The target is a T6SS immunity protein Tdi1 C-terminal domain-containing protein from Pseudomonadota.

Target sequence: MTTLTWSDIFIDASLLDTSGLLANWPKTMTGKMRALGCSAFGDLYFERQNGHIERLDLLEGGTHIIASDIEEFQIMMNSPEWQETNLLTEGMCLLKEKGVERGANQFYGFAPHPAFVGRIDWANAIALDANVWHSICAQILDGNE

Starting minibinder sequence: MSKEKFKKKVESLEALMKKSSPSNEEKLVIIEFMLDFLKEKAKDNPELKKIAEDALKKAEAML

Co-folded model of the target and the binder:
């Protein structure tokens, strides 16, 4: 049985260069926001001025509201079901069993990107520099072509 | 896609090969992405195809 800790599946914003990551998304990421953290796959969770918690989706692009405020978000984050849906905990267990490790400034990405394959293929998962993965995703997804 | 917009996409990808100090494995990921992405955006435009081919050769030389 593979055991996951919180730091395995969610990276606090204080451990990341969030300004650098956000710079990749000038069309999607507009307005004032406070970065909260990222999934191991680089999805960015952030708080808007109105208190809503949103997620930037690195695989499909865009943002969407996931909680009405930080209190609700913190409750949701403790749910294993929410963790699987949003932080991909089953996939994380697979990667740990295969010995695919991620460094402090890395996210798990996919090569080729799921947009070209049409699905997540866990055999393609690879640890990449956080900015490399965000830039690749943003090239595909930021600002529609 | 306009030639100017395409060149900016190429420049952004070329910058990834340098500024993030990627490992050789990461360079191969970026090159594979460049192949898929730039070929898709160039479609049947021969001028854009030439720009993409030149960019890929330069990126491969950095391995």

All structures and binding outcomes here are computed predictions, untested by experiment.

Trial 1. With the starting binder as the baseline, what follows from changing M to R at position 1 and F to S at position 33?

Result: Computed binding goes down sharply, and the binder can no longer be placed reliably. M1 has no stable contact, whereas F33, in helix 2, rests against target F116, I136, Q139 and I140. Serine probably cannot cover this largely nonpolar patch.

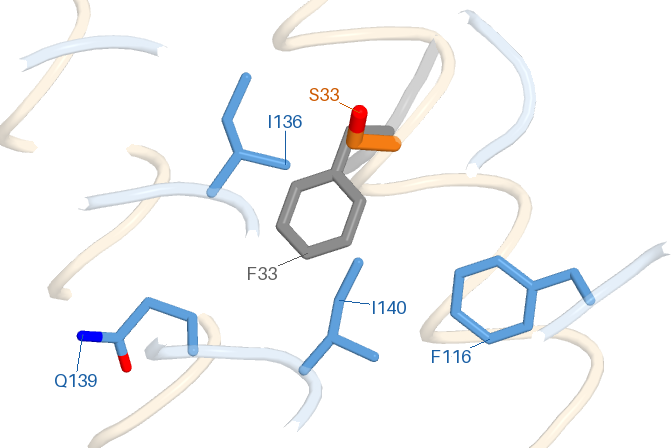
F to S at position 33, with the old side chain gray, the new one orange, and target F116, I136, Q139 and I140 blue. In every panel, a dashed line is a polar contact in that particular model; the discussion ignores those that don't recur across predictions.

Trial 2. What about K to V at position 5 and E to Q at position 32?

Result: The pair is predicted to be beneficial and becomes the baseline. K5, in helix 1, forms a salt bridge with target E145 but also lies near the like-charged target K27, while E32 only grazes target A111 and P112. Neither replacement makes a lasting contact here. Relief of charge repulsion may contribute, but the contacts offer no clear explanation.

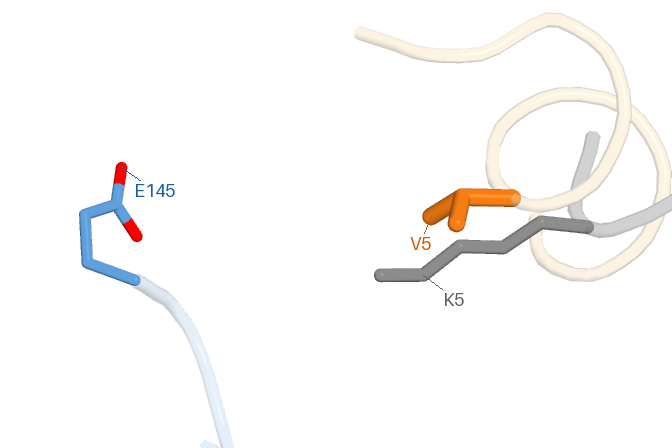
K to V at position 5, shown with target E145.

Trial 3. How does the binder fare with S to T at position 12 and E to S at position 26?

Result: Computed binding goes up, and both changes carry forward. T12 lies against target Q139, where serine made a hydrogen bond. S26 keeps the bond to the target D129 backbone, adds bonding to its side chain and meets target V132. Binder S23 now bonds to D129 too, although binder L13 and F37 ease off Q139. Removing a long, negative side chain plausibly allows a closer approach to the acidic D129.

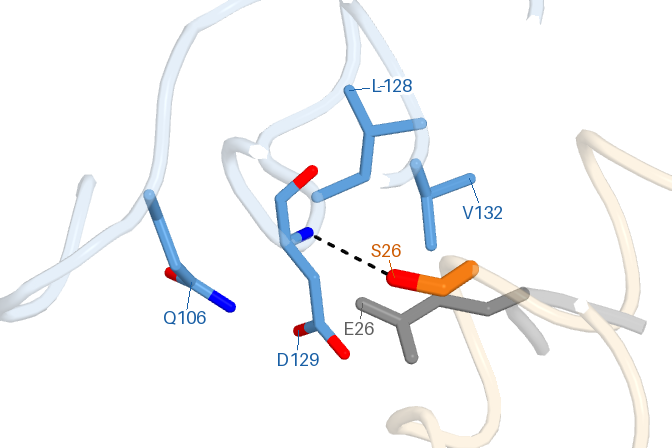
E to S at position 26, with target Q106, L128, D129 and V132.

Trial 4. What happens with K to L at position 9 and S to R at position 26?

Result: This is predicted to impair binding severely, and no dependable bound arrangement emerges. Leucine's side chain cannot reproduce lysine's hydrogen bonding to target Q139, and arginine may be too bulky for serine's place beside target D129 and V132. Either change could be responsible.

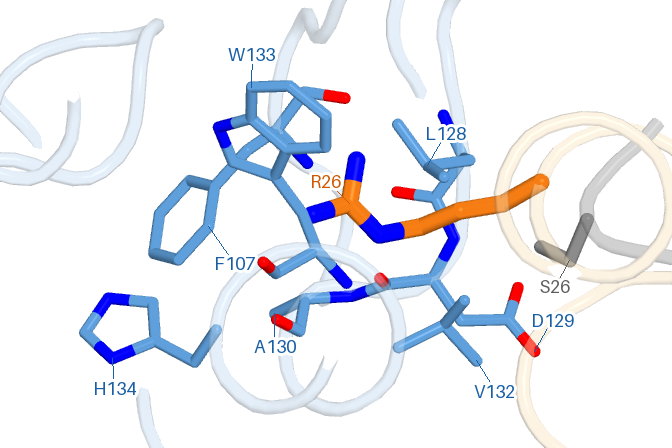
S to R at position 26, overlaid on the baseline pose near target L128, D129 and V132.

Trial 5. What comes of E to K at position 25, F to Y at position 37 and E to N at position 40?

Result: The combination is expected to hurt greatly, leaving the binder's placement uncertain. In the baseline, E25 leans on target I126, F37 contacts target F116 and I140, and E40 skims F116. The charge reversal or a hydroxyl beside nonpolar residues might be costly, but the cause is unresolved.

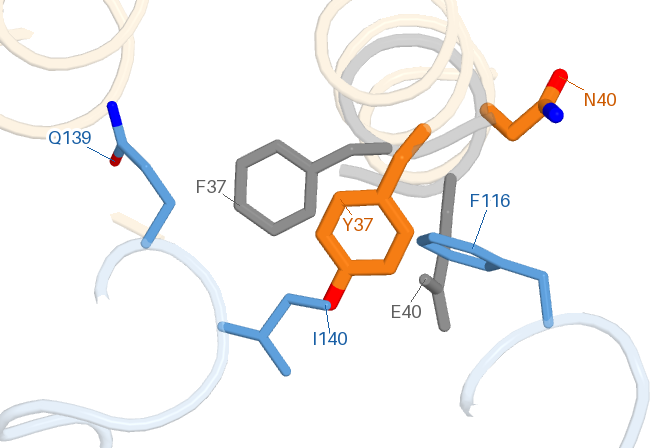
F to Y at position 37 and E to N at position 40, overlaid on the baseline pose with target F116, Q139 and I140.

Trial 6. What is the effect of L to D at position 16, D to I at position 36 and K to A at position 39?

Result: These changes are predicted to improve binding, and all join the baseline. Position 16 trades packing against target V132 and S135 for a hydrogen bond to S135, while position 39 stays off the interface. Position 36 still touches target F116, now with a nonpolar side chain that probably suits the ring better. Binder F37 regains target Q139, though binder S23 and S26 lose some bonding to target D129.

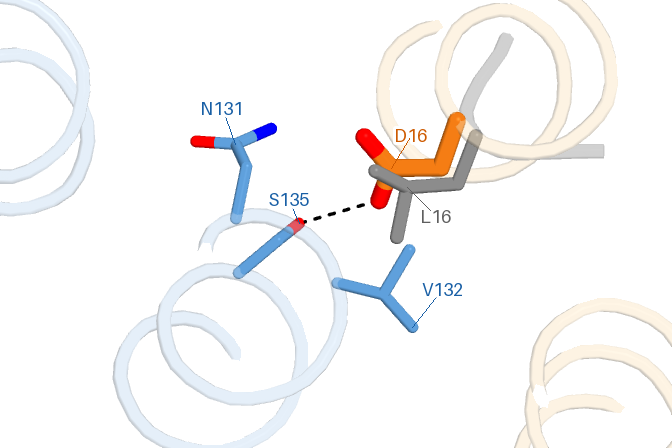
L to D at position 16, with target N131, V132 and S135.

Trial 7. How do F to I at position 33 and I to D at position 36 affect the design?

Result: They are predicted to be strongly deleterious. I33 reaches target A111 and I136 but misses F116, Q139 and I140, suggesting that hydrophobicity without the ring's breadth is insufficient. D36 still meets target F116, but puts a charge back beside it.

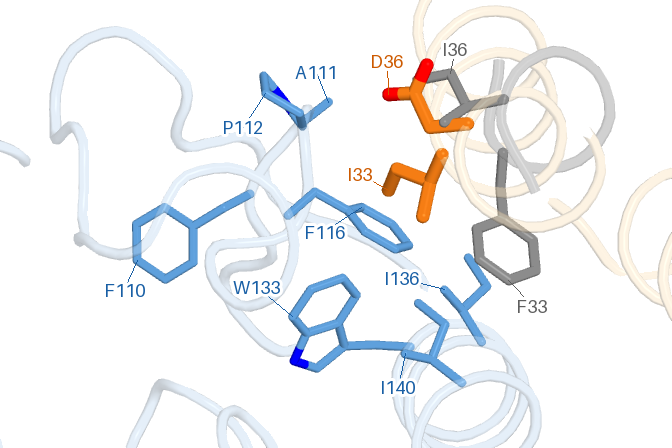
F to I at position 33 and I to D at position 36, with target A111, F116, I136 and I140.

Trial 8. What if the changes are V to A at position 29 and K to Y at position 41?

Result: Computed binding goes down. V29 spans target A111, I126 and L128, while alanine retains only L128. Binder F37 also loses target F116 and Q139, although some hydrogen bonding to target D129 returns. Position 41 makes no persistent contact either way, so the smaller residue at 29 is the likelier cause.

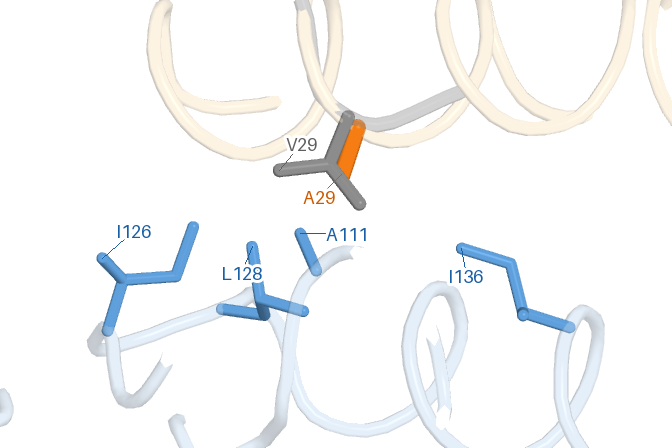
V to A at position 29, with target A111, I126, L128 and I136.

Trial 9. Where do T to S at position 12 and Q to F at position 32 lead?

Result: The pair is expected to hurt. S12 hydrogen-bonds to target Q139 in place of threonine's packing. Q32 sits against target A111 and P112 in this baseline, and phenylalanine does likewise. Threonine's methyl group may matter, consistent with trial 3, but neither trial isolates it.

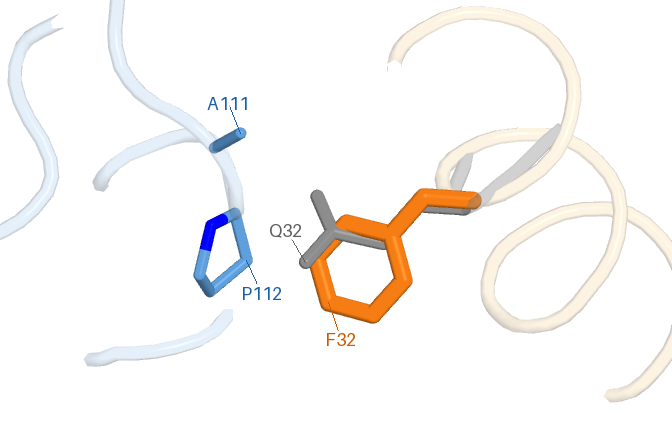
Q to F at position 32, with target A111 and P112.

Trial 10. What do F to Q at position 33 and E to F at position 40 do?

Result: Computed binding falls steeply. Q33 bonds to the backbone of target F110 and touches A111 and I136, but gives up target F116, Q139 and I140. F40 settles against F116. Apparently, neither the new hydrogen bond nor a ring farther along the helix makes up for F33.

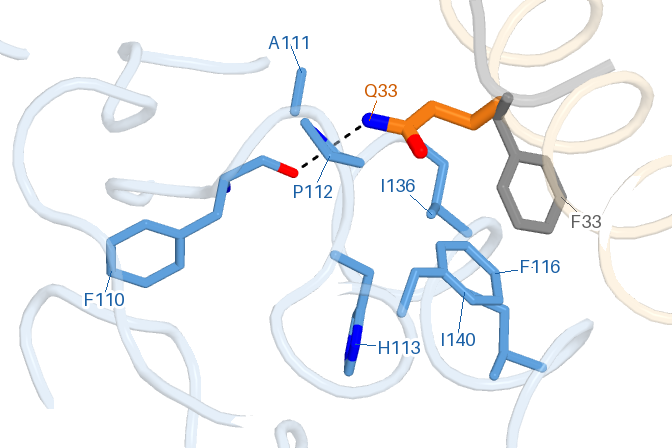
F to Q at position 33, with target F110, A111, F116, I136 and I140.

Trial 11. How about N to D at position 24, I to V at position 30 and I to D at position 36?

Result: Together they are predicted to impair binding. Position 24 has no regular partner before or after. The shorter V30 only brushes target V132, which isoleucine contacts more fully, and D36 sets a carboxylate against target F116. Both could weaken nonpolar packing.

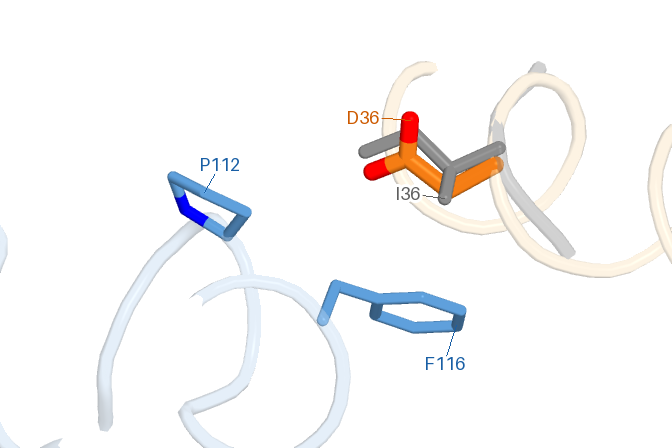
I to D at position 36, with target P112 and F116.

Trial 12. What follows from L to T at position 13 and I to V at position 36?

Result: The predicted effect is deleterious. T13 hydrogen-bonds to target Q139, which leucine hardly reaches, and V36 stays on target F116. However, the backbone of binder K9 loses its bond to Q139, and binder F33 slips off F116. These indirect losses may outweigh the new bond.

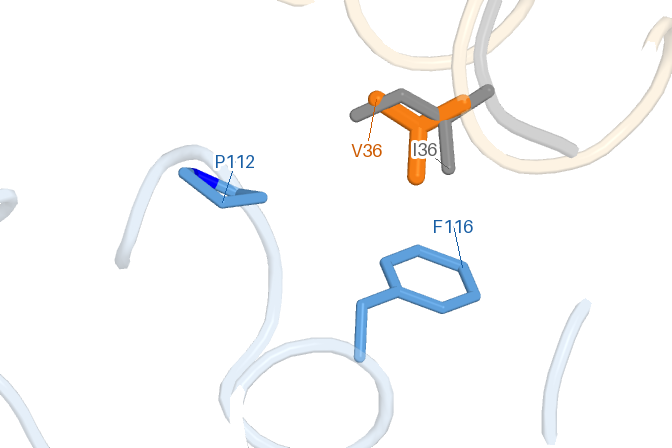
I to V at position 36, with target P112 and F116.

Trial 13. What happens on combining S to E at position 26, F to I at position 33 and I to D at position 36?

Result: A large drop in computed binding follows. E26 keeps the bond to the target D129 backbone but shifts from target V132 to L128, while binder S23 and I30 lose D129 and V132, respectively. I33 holds only target I136 and I140, and D36 remains on target F116. Despite new contacts elsewhere, the outcome echoes trial 7, pointing toward the shared changes at 33 and 36.

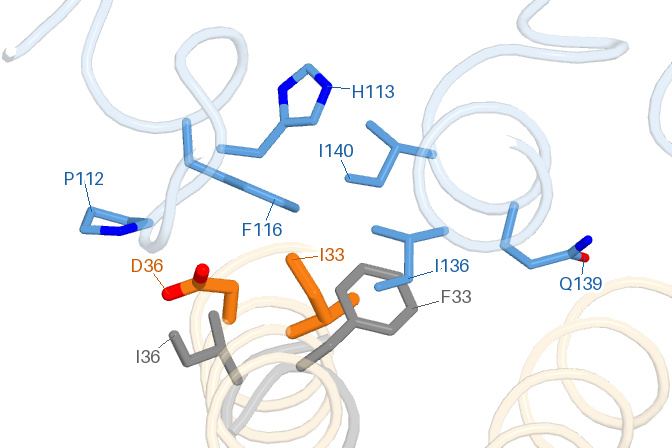
F to I at position 33 and I to D at position 36, with target F116, I136, Q139 and I140.

Trial 14. How does the design respond to L to V at position 13 and S to R at position 23?

Result: This is expected to hurt badly, and the complex cannot be modelled with confidence. In the baseline, L13 scarcely meets target Q139, while the loop residue S23 bonds through its backbone to target D129. Arginine has the same backbone, so its bulk or charge may be disturbing the loop's fit, though the change at 13 could also contribute.

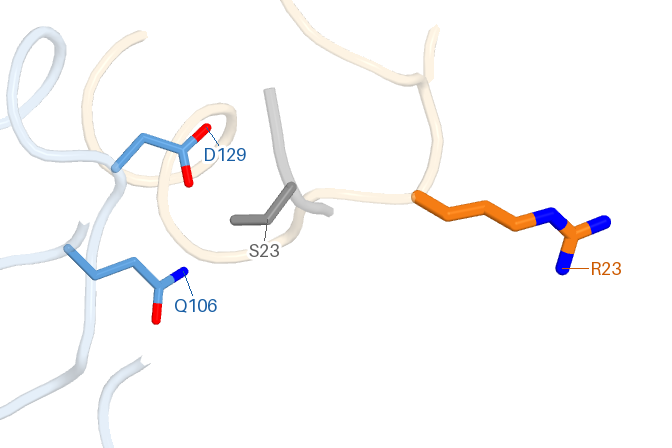
S to R at position 23, overlaid on the baseline pose with target Q106 and D129.

Trial 15. What about K to Q at position 9 and Q to L at position 32?

Result: Predicted binding is greatly impaired. K9 lies along target Q139 and hydrogen-bonds to its backbone and side chain, whereas Q9 makes only glancing contact. L32 also loses hold of target A111 and P112. Losing the network around Q139 is a plausible main cause.

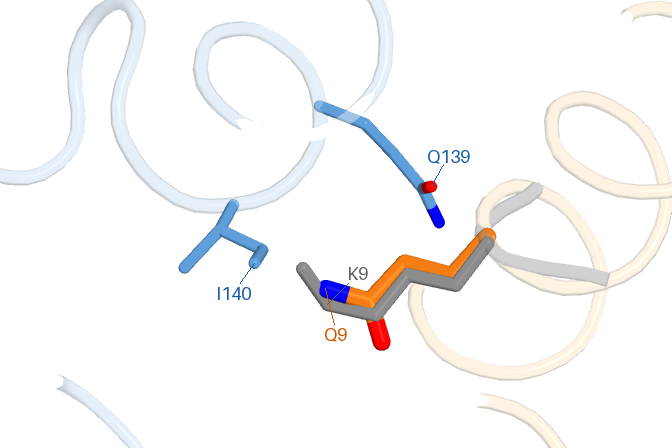
K to Q at position 9, with the baseline binder overlaid on the new pose beside target Q139 and I140.

Trial 16. What comes of E to L at position 25 and S to F at position 26?

Result: The changes are predicted to be highly deleterious, with no trustworthy docking arrangement. In the baseline, E25 contacts target I126 and S26 fits beside target D129 and V132. As in trial 4, a large residue at 26 may crowd this spot, but E25 is also replaced, as in trial 5.

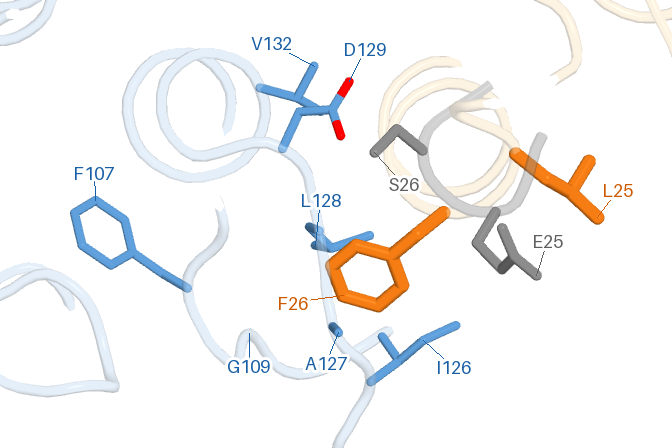
E to L at position 25 and S to F at position 26, overlaid on the baseline pose with target I126, L128, D129 and V132.

Trial 17. What is the effect of T to V at position 12 and D to L at position 16?

Result: The pair is predicted to be about neutral, so the baseline stands. Valine, shaped much like threonine, preserves the packing against target Q139. L16 exchanges the hydrogen bond to target S135 for packing against V132 and S135. Both positions may accept either chemistry, unless opposing effects cancel.

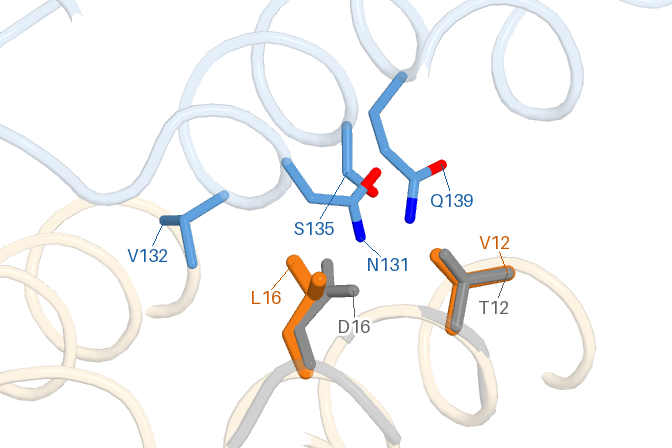
T to V at position 12 and D to L at position 16, with target N131, V132, S135 and Q139.

The best design combines the changes from trials 2, 3 and 6. Its interface is confidently modelled, and its predicted binding is far better than that of the starting binder.

Final sequence: MSKEVFKKKVETLEADMKKSSPSNESKLVIIQFMLIFLAEKAKDNPELKKIAEDALKKAEAML

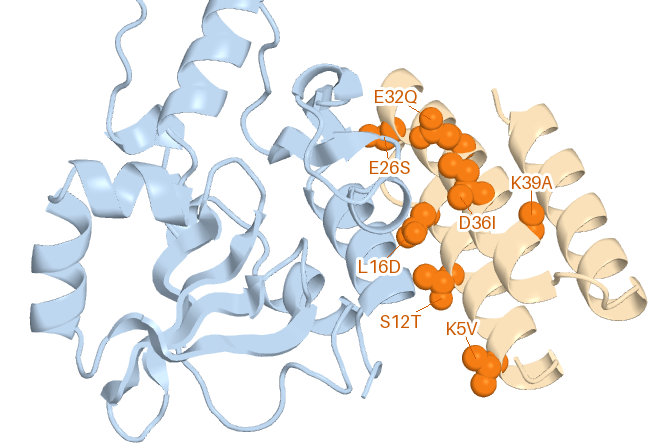
The final complex, with the target pale blue, the binder pale orange and side chains that differ from the start as orange spheres.

The predictions favor a largely nonpolar face on binder helix 2. At its center, phenylalanine at 33 covers target F116, I136, Q139 and I140. Isoleucine at 36 and phenylalanine at 37 join it on F116, valine at 29 spans target A111, I126 and L128, and isoleucine at 30 meets target V132.

Around that face, they favor lysine at 9 for hydrogen bonding to target Q139, and small serines at 23 and 26 beside target D129. Glutamate at 25 and glutamine at 32 appear worth keeping. Threonine or valine seems acceptable at 12, as does aspartate or leucine at 16.

Designs fare worse in the predictions when they replace F33 or K9, shrink the nonpolar residues at 29, 30 or 36, return an acid to 36, or add bulk at 23 or 26. Because every trial combines changes, these preferences for individual positions remain inferences.